Interface chemistry of a minibinder against a Treponema MarR regulator

The starting design is an 86-residue helical minibinder that rests its first and fourth helices against a MarR family DNA-binding transcriptional regulator from Treponema. All structures and binding outcomes described here are computational predictions, and none comes from an assay.

Target sequence, possibly one domain of the protein: MIYDQNSILSLISHIHSQSQNFLQKKLSALGLTKLATSHGNILFCLSRTKSLSLSELSQKINRDKSTTTALVKKLEQSGLVEQKKDPHDSRKKQIQLTQKGSQYNEKTNDLSNELMQNSWKNFTVQEKTQLVSLLNKLSANLEE

Starting binder sequence: SADDMMMELFNLMEKAEDLLEEYKKDKKKDGKKIKKKIKKVLKKVKKARREMFITYPEPVISDGQIPLNILEFQQNAEDIMEEINQ

On binder helix 1, Met6, Met7 and Phe10 gather around target Phe44, while Asn11 and Glu14 hydrogen-bond to target Asn41. Salt bridges join binder Asp3 to target Arg48, and binder Glu14 and Asp18 to target Arg63. On helix 4, Leu68 lies against a largely nonpolar patch formed by target Leu23, Leu27 and Thr108, while binder Glu72 and Gln75 reach target Lys34 and His16, respectively. Each variant is built on the running best, initially this design.

1. The variant N11Q+L68F is predicted to be affinity-neutral, and the starting design stays. Binder Gln11 gives up the hydrogen bond from Asn11 to target Asn41 and only grazes target Lys60 and Asn62. Binder Phe68 covers the same patch as leucine and adds a backbone hydrogen bond to target Asn109. The loss and the gain may offset each other.

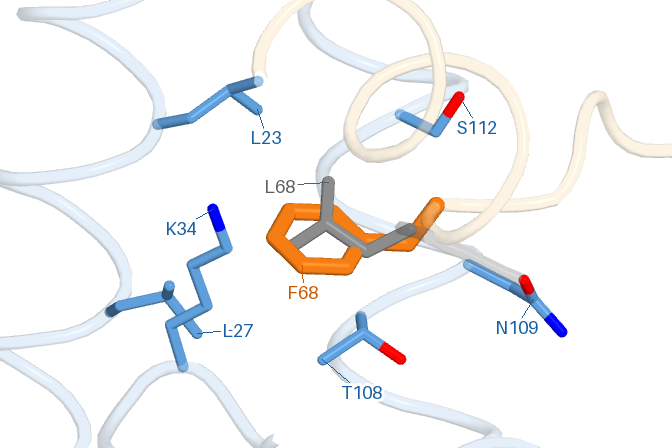
L68F beside target Leu23, Leu27, Thr108 and Asn109, with the old side chain in gray, the new one in orange and target residues in blue. These views use one predicted model apiece and draw its polar contacts as dashes; a bond that most other predictions lack is treated as absent in the text.

2. With the running best as the baseline, M7Q+A48K raises predicted affinity, and both swaps are carried forward. Binder Met7 lay against target Phe44, Cys45 and Lys60; glutamine still meets that ring and hydrogen-bonds to target Asn41 and the Lys60 backbone. An amide plausibly suits this partly polar site. Binder position 48, on helix 2, has no lasting contact before or after, so Gln7 is the likelier contributor, though it is not tested alone.

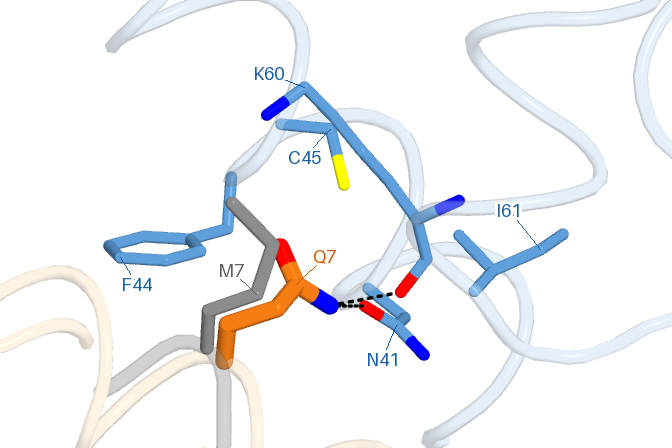
M7Q among target Asn41, Phe44, Cys45, Lys60 and Ile61.

3. With D3Y+M13T+G64S, predicted binding weakens greatly. Binder Tyr3 leans on target Phe44 and Arg48 but cannot reproduce aspartate's salt bridge to the arginine. Binder Thr13 meets target Thr37 more fully, and binder Ser64 remains marginal. The binder shifts, and its Leu68 parts from target Leu27. The lost charge pair and the movement may both contribute.

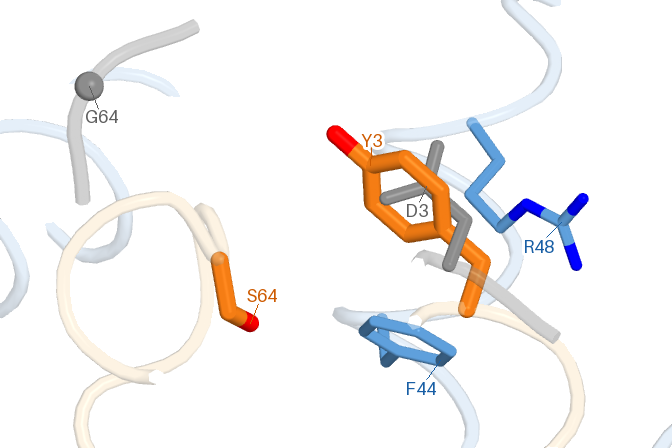
D3Y and G64S, with target Phe44 and Arg48.

4. The variant Q7M+P67V+L68D is predicted to be strongly affinity-reducing. No reliable bound arrangement emerges, so only the old contacts inform an explanation. The swaps remove the hydrogen-bonding amide of binder Gln7, replace a proline resting on target Phe44, and put a charge where binder Leu68 met target Leu23 and Leu27. Burying a carboxylate among leucines would probably be costly.

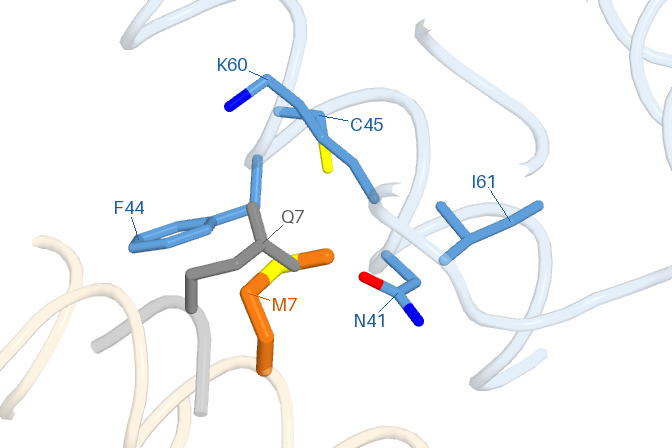
Q7M with target Asn41, Phe44, Cys45 and Lys60.

5. Relative to the running best, F10W+D18N sharply lowers predicted affinity. Binder Trp10 keeps phenylalanine's contacts with target Gly40, Asn41 and Phe44 and extends to Thr37, while the binder's neutral Asn18 loses the salt bridge to target Arg63. Binder Pro67 and Leu68 also lose some packing, which suggests that the larger ring disturbs the fit of neighbouring helix 4.

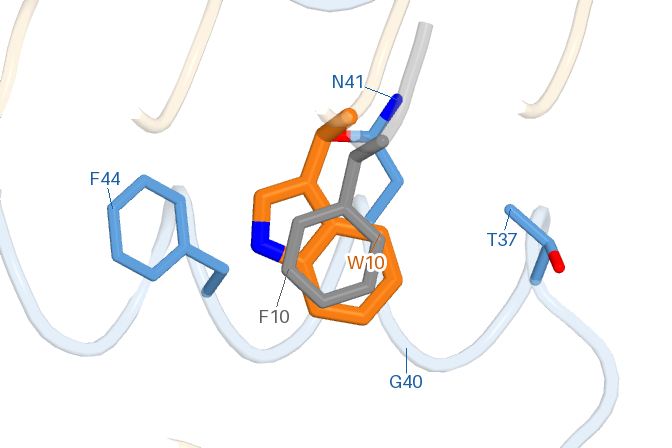
F10W beside target Thr37, Gly40, Asn41 and Phe44.

6. With Q7A+I66M+L68Y, modelled binding becomes much weaker. Binder Ala7 cannot make glutamine's side-chain hydrogen bonds, and as the binder moves, its Asn11 also releases target Asn41 and Lys60. On helix 4, Met66 meets target Asn105, and Tyr68 retains the nonpolar patch while taking over the backbone bond to target Ser112 from binder position 66. The depleted polar network on helix 1 is a plausible cause.

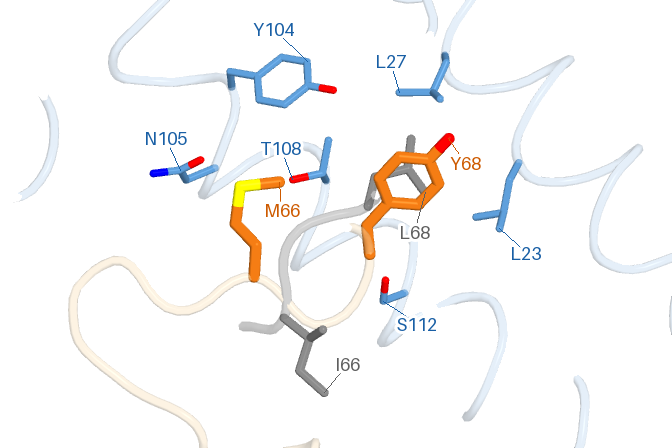
L68Y and I66M with target Leu23, Leu27, Asn105, Thr108 and Ser112.

7. For Q7L+F53Y+L68F, the prediction is a large loss of affinity. Binder Leu7 touches target Phe44 but offers no hydrogen bond to target Asn41 or Lys60. Binder Phe68 loses target Leu27 while gaining backbone bonds to target Asn109 and Ser112, and binder position 53 stays off the interface. Since L68F is tolerated in variant 1, suspicion falls mainly on the loss of Gln7.

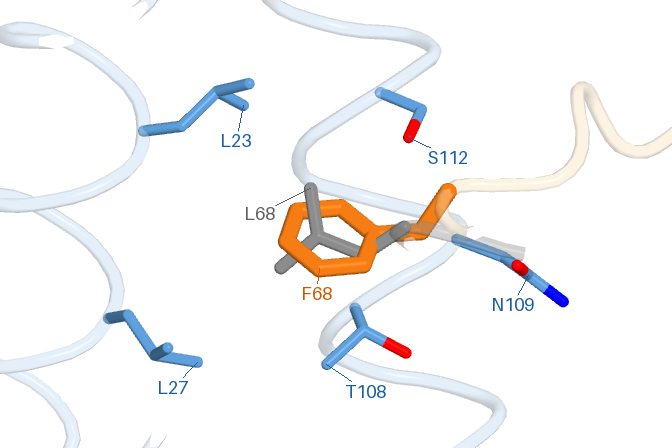
L68F among target Leu23, Leu27, Thr108, Asn109 and Ser112.

8. Against the running best, Q7S+E17Q+Q75V greatly lowers computed affinity, and the binder cannot be placed with confidence. All the replaced residues made hydrogen bonds: binder Gln7 to target Asn41 and Lys60, Glu17 to target Thr37, and Gln75 to target His16. Serine may be too short to substitute, and valine has no polar group, but their separate effects are unknown.

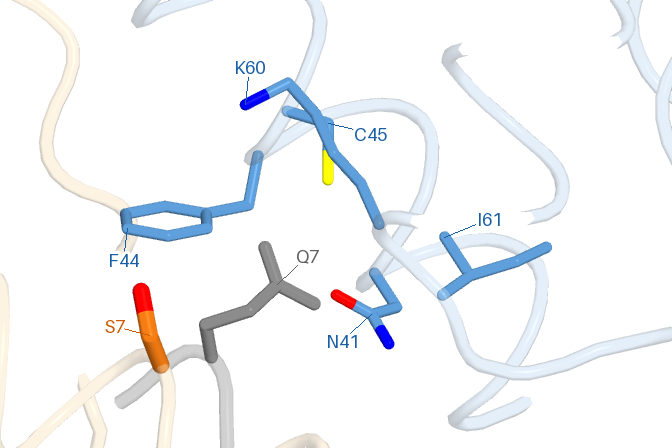
Q7S with target Asn41, Phe44, Lys60 and Ile61.

9. With D3N+L68D, predicted binding falls steeply. Binder Asn3 lies against target Phe44 and Arg48 without the former salt bridge, although binder Asp4 picks up that arginine in the shifted complex. Binder Asp68 makes no stable contact where leucine had covered target Leu23, Leu27 and Thr108. As in variant 4, this patch appears unsuited to a charged residue.

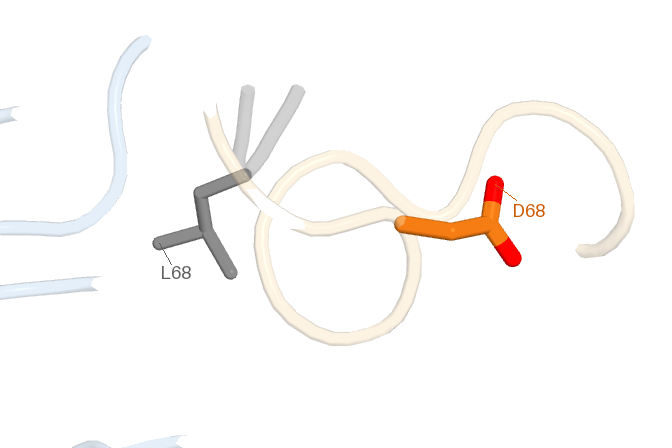
L68D, with the old binder laid onto the new pose and no target residue near enough to draw.

10. The variant N11D+E14V is predicted to be affinity-reducing. Binder Asp11 bonds to target Asn62 in place of asparagine's contacts with target Asn41, Lys60 and Ile61. Binder Val14 still touches target Arg63 but forfeits glutamate's salt bridge to it and the hydrogen bond to target Asn41. Nonpolar contact seems a poor substitute on this polar surface.

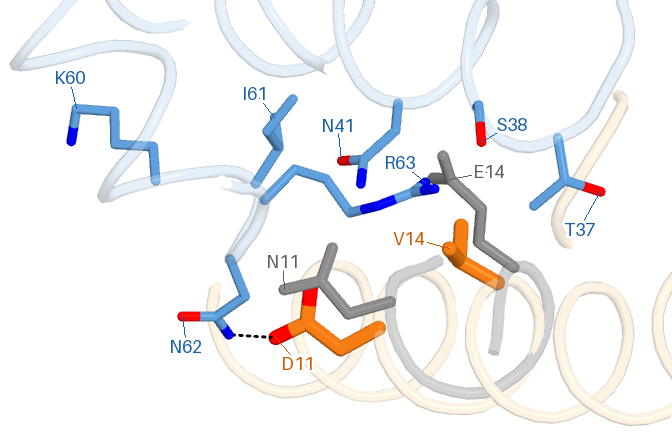
E14V and N11D with target Ser38, Asn41, Lys60, Asn62 and Arg63.

11. With the running best as the baseline, M13Y+L68M greatly lowers predicted affinity. No dependable model of the complex results. Binder Met13 only brushed target Thr37, so tyrosine might crowd that edge, and a flexible methionine might fit target Leu23 and Leu27 less well than binder Leu68 did. The contacts do not settle the cause.

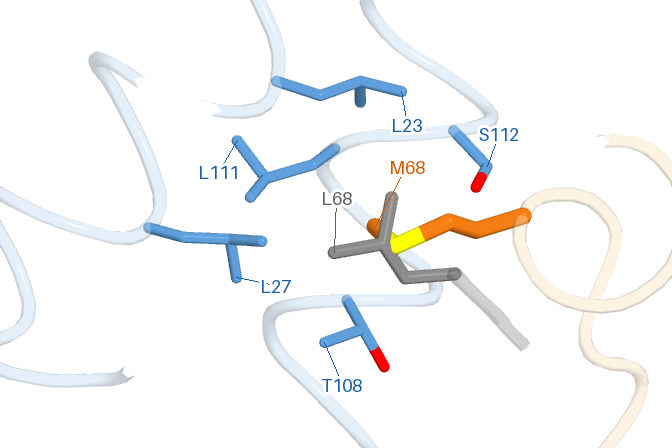
L68M with target Leu23, Leu27, Thr108 and Leu111.

12. With F10L+K46R+P59S, predicted binding weakens severely, leaving the binder's placement uncertain. Binder Lys46 and Pro59, on helices 2 and 3, had no persistent target contact, whereas Phe10 lay over target Gly40, Asn41 and Phe44. A flat ring suits the open surface above a glycine and beside another aromatic, so its removal is the most plausible explanation, although effects on the binder's fold remain possible.

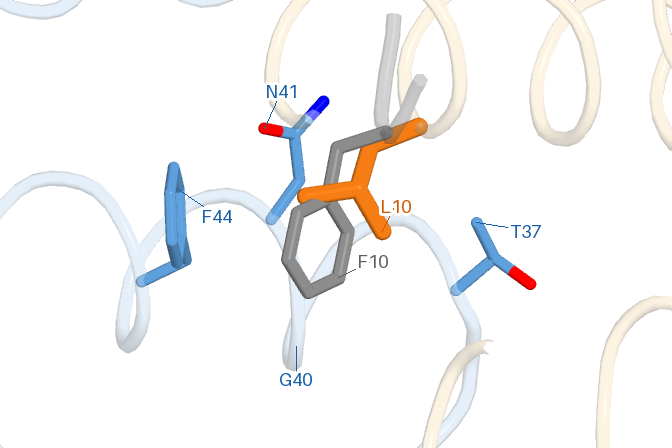
F10L with target Thr37, Gly40, Asn41 and Phe44.

13. The variant Q65L+L68F+N69Y is predicted to be affinity-enhancing and becomes the running best. Where binder Gln65 hardly reached the target, leucine lies against target Phe44, Asn105 and Asn109. Binder Tyr69 trades a hydrogen bond to the backbone of target Leu35 for packing against target Gly40 and Phe44. Binder Phe68 keeps target Leu27 and Thr108, leaves Leu23, and bonds through its backbone to target Ser112. The binder shifts and its Asn11 loses hydrogen bonds, but fuller burial of target Phe44 may outweigh this.

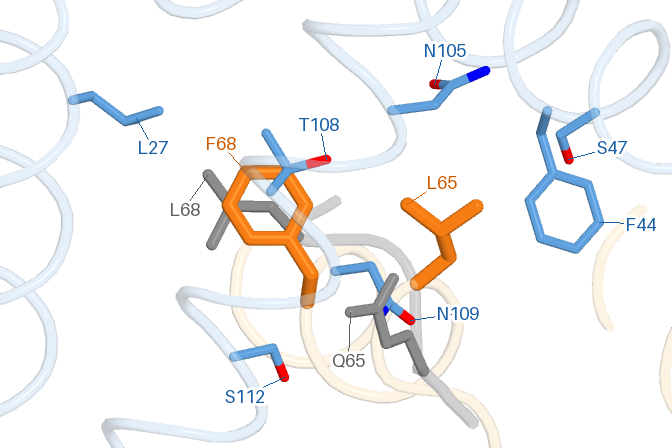
L68F and Q65L among target Leu27, Phe44, Asn105, Thr108, Asn109 and Ser112.

14. Compared with this running best, E72Q+F73T+Q74T keeps predicted affinity near baseline and is not retained. Binder Gln72 rests on target Lys34 as glutamate did. Binder Thr73 loses a glancing contact with target Thr37, and binder Thr74 reaches target His16 less well than glutamine. This stretch of helix 4 appears tolerant of change.

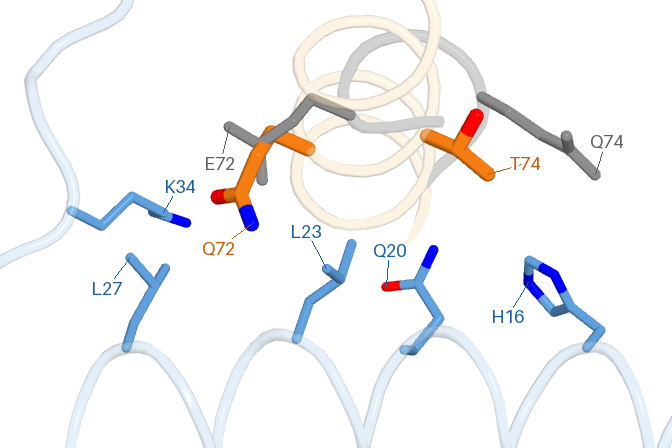
E72Q and Q74T with target His16, Gln20 and Lys34.

15. With Q7M+E14D+G64P, modelled binding weakens greatly. Binder Met7 packs broadly against target Phe44, Cys45, Lys60 and Ile61 but lacks glutamine's hydrogen bonds. The shorter binder Asp14 keeps the salt bridge to target Arg63 yet no longer bonds to target Asn41. Binder Pro64 adds packing, while backbone bonds from binder positions 64 and 65 to target Asn109, and from 68 to target Ser112, disappear. Added packing apparently fails to repay these polar losses.

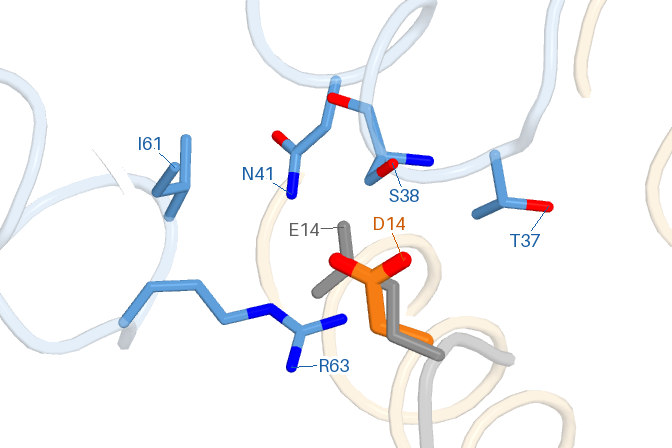
E14D beside target Thr37, Ser38, Asn41 and Arg63.

16. The variant N11Q+I61E+S62K is predicted to be affinity-enhancing, and all its swaps are kept. Binder Asn11 had come to make only faint contacts, and the longer glutamine settles against target Asn62. Unlike in variant 1, it has no hydrogen bond to sacrifice. Binder Gln74 gains a bond to target His16 and Glu14 one to target Ser38, while Gln7 lets go of target Lys60. Binder Glu61 and Lys62, on helix 3, stay clear of the target, so the contacts explain the gain only partly.

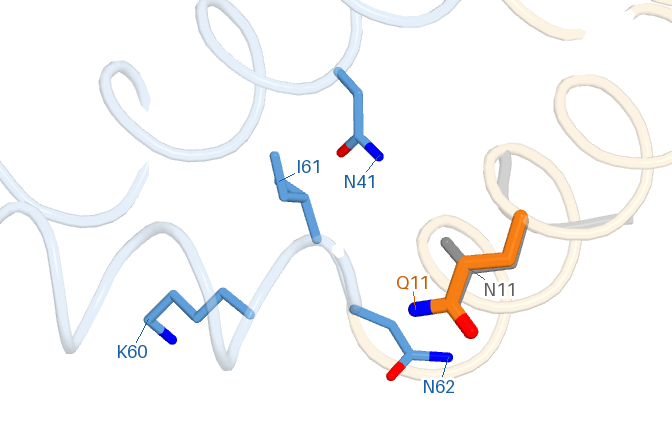
N11Q with target Asn41, Lys60, Ile61 and Asn62.

17. Relative to the running best, L65R+F68I+F73D sharply lowers predicted affinity. Binder Arg65 hydrogen-bonds to target Ser47 but abandons target Phe44 and brings positive charge close to target Arg48. Binder Ile68 exchanges target Leu27 for Leu23 and loses its backbone bond to target Ser112, while binder Asp73 finds no steady partner. Charge repulsion and poorer cover of target Phe44 probably contribute.

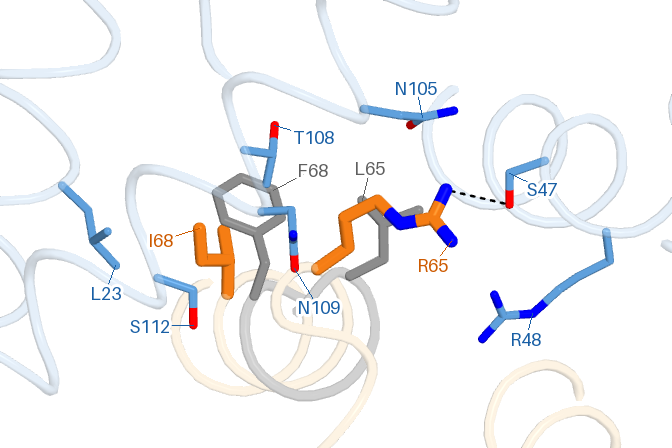
L65R and F68I with target Leu23, Ser47, Arg48, Thr108 and Ser112.

The overall best is variant 16, which carries M7Q+N11Q+A48K+I61E+S62K+Q65L+L68F+N69Y. It is predicted to bind far better than the starting design, and its interface is modelled with confidence.

Final binder sequence: SADDMMQELFQLMEKAEDLLEEYKKDKKKDGKKIKKKIKKVLKKVKKKRREMFITYPEPVEKDGLIPFYILEFQQNAEDIMEEINQ

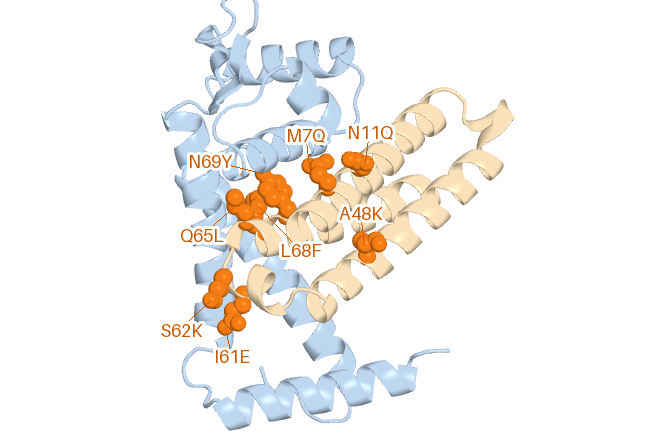
The whole final complex, with the target in pale blue, the binder in pale orange and side chains that differ from the start as orange spheres.

The predictions favor a binder that encloses target Phe44 in hydrophobic side chains, here Met6, Phe10, Leu65, Ile66 and Tyr69, with the aromatic rings also covering target Gly40. At binder position 68 they favor leucine or phenylalanine against target Leu27 and Thr108, with phenylalanine part of a gain only alongside Leu65 and Tyr69. Hydrophobicity alone may not suffice there, since variants containing methionine, isoleucine or tyrosine fare poorly. Nearby, the backbone at the start of helix 4, including Gly64, hydrogen-bonds to target Asn109 and Ser112.

Around this core, the predictions favor polar side chains of sufficient reach: binder Gln7 and Glu14 for target Asn41, and, in the final arrangement, Gln11 for target Asn62. They also favor acids facing the target's arginines, with binder Asp3 and Asp63 at target Arg48, and binder Glu14 and Asp18 at target Arg63. Binder positions 72 to 74 seem more permissive. The changes to avoid in the binder are replacing Gln7, resizing Phe10, shortening Glu14, neutralizing the acids at 3, 14 or 18, and placing arginine at 65 or aspartate at 68. Because every variant combines several swaps, each of these preferences remains an inference.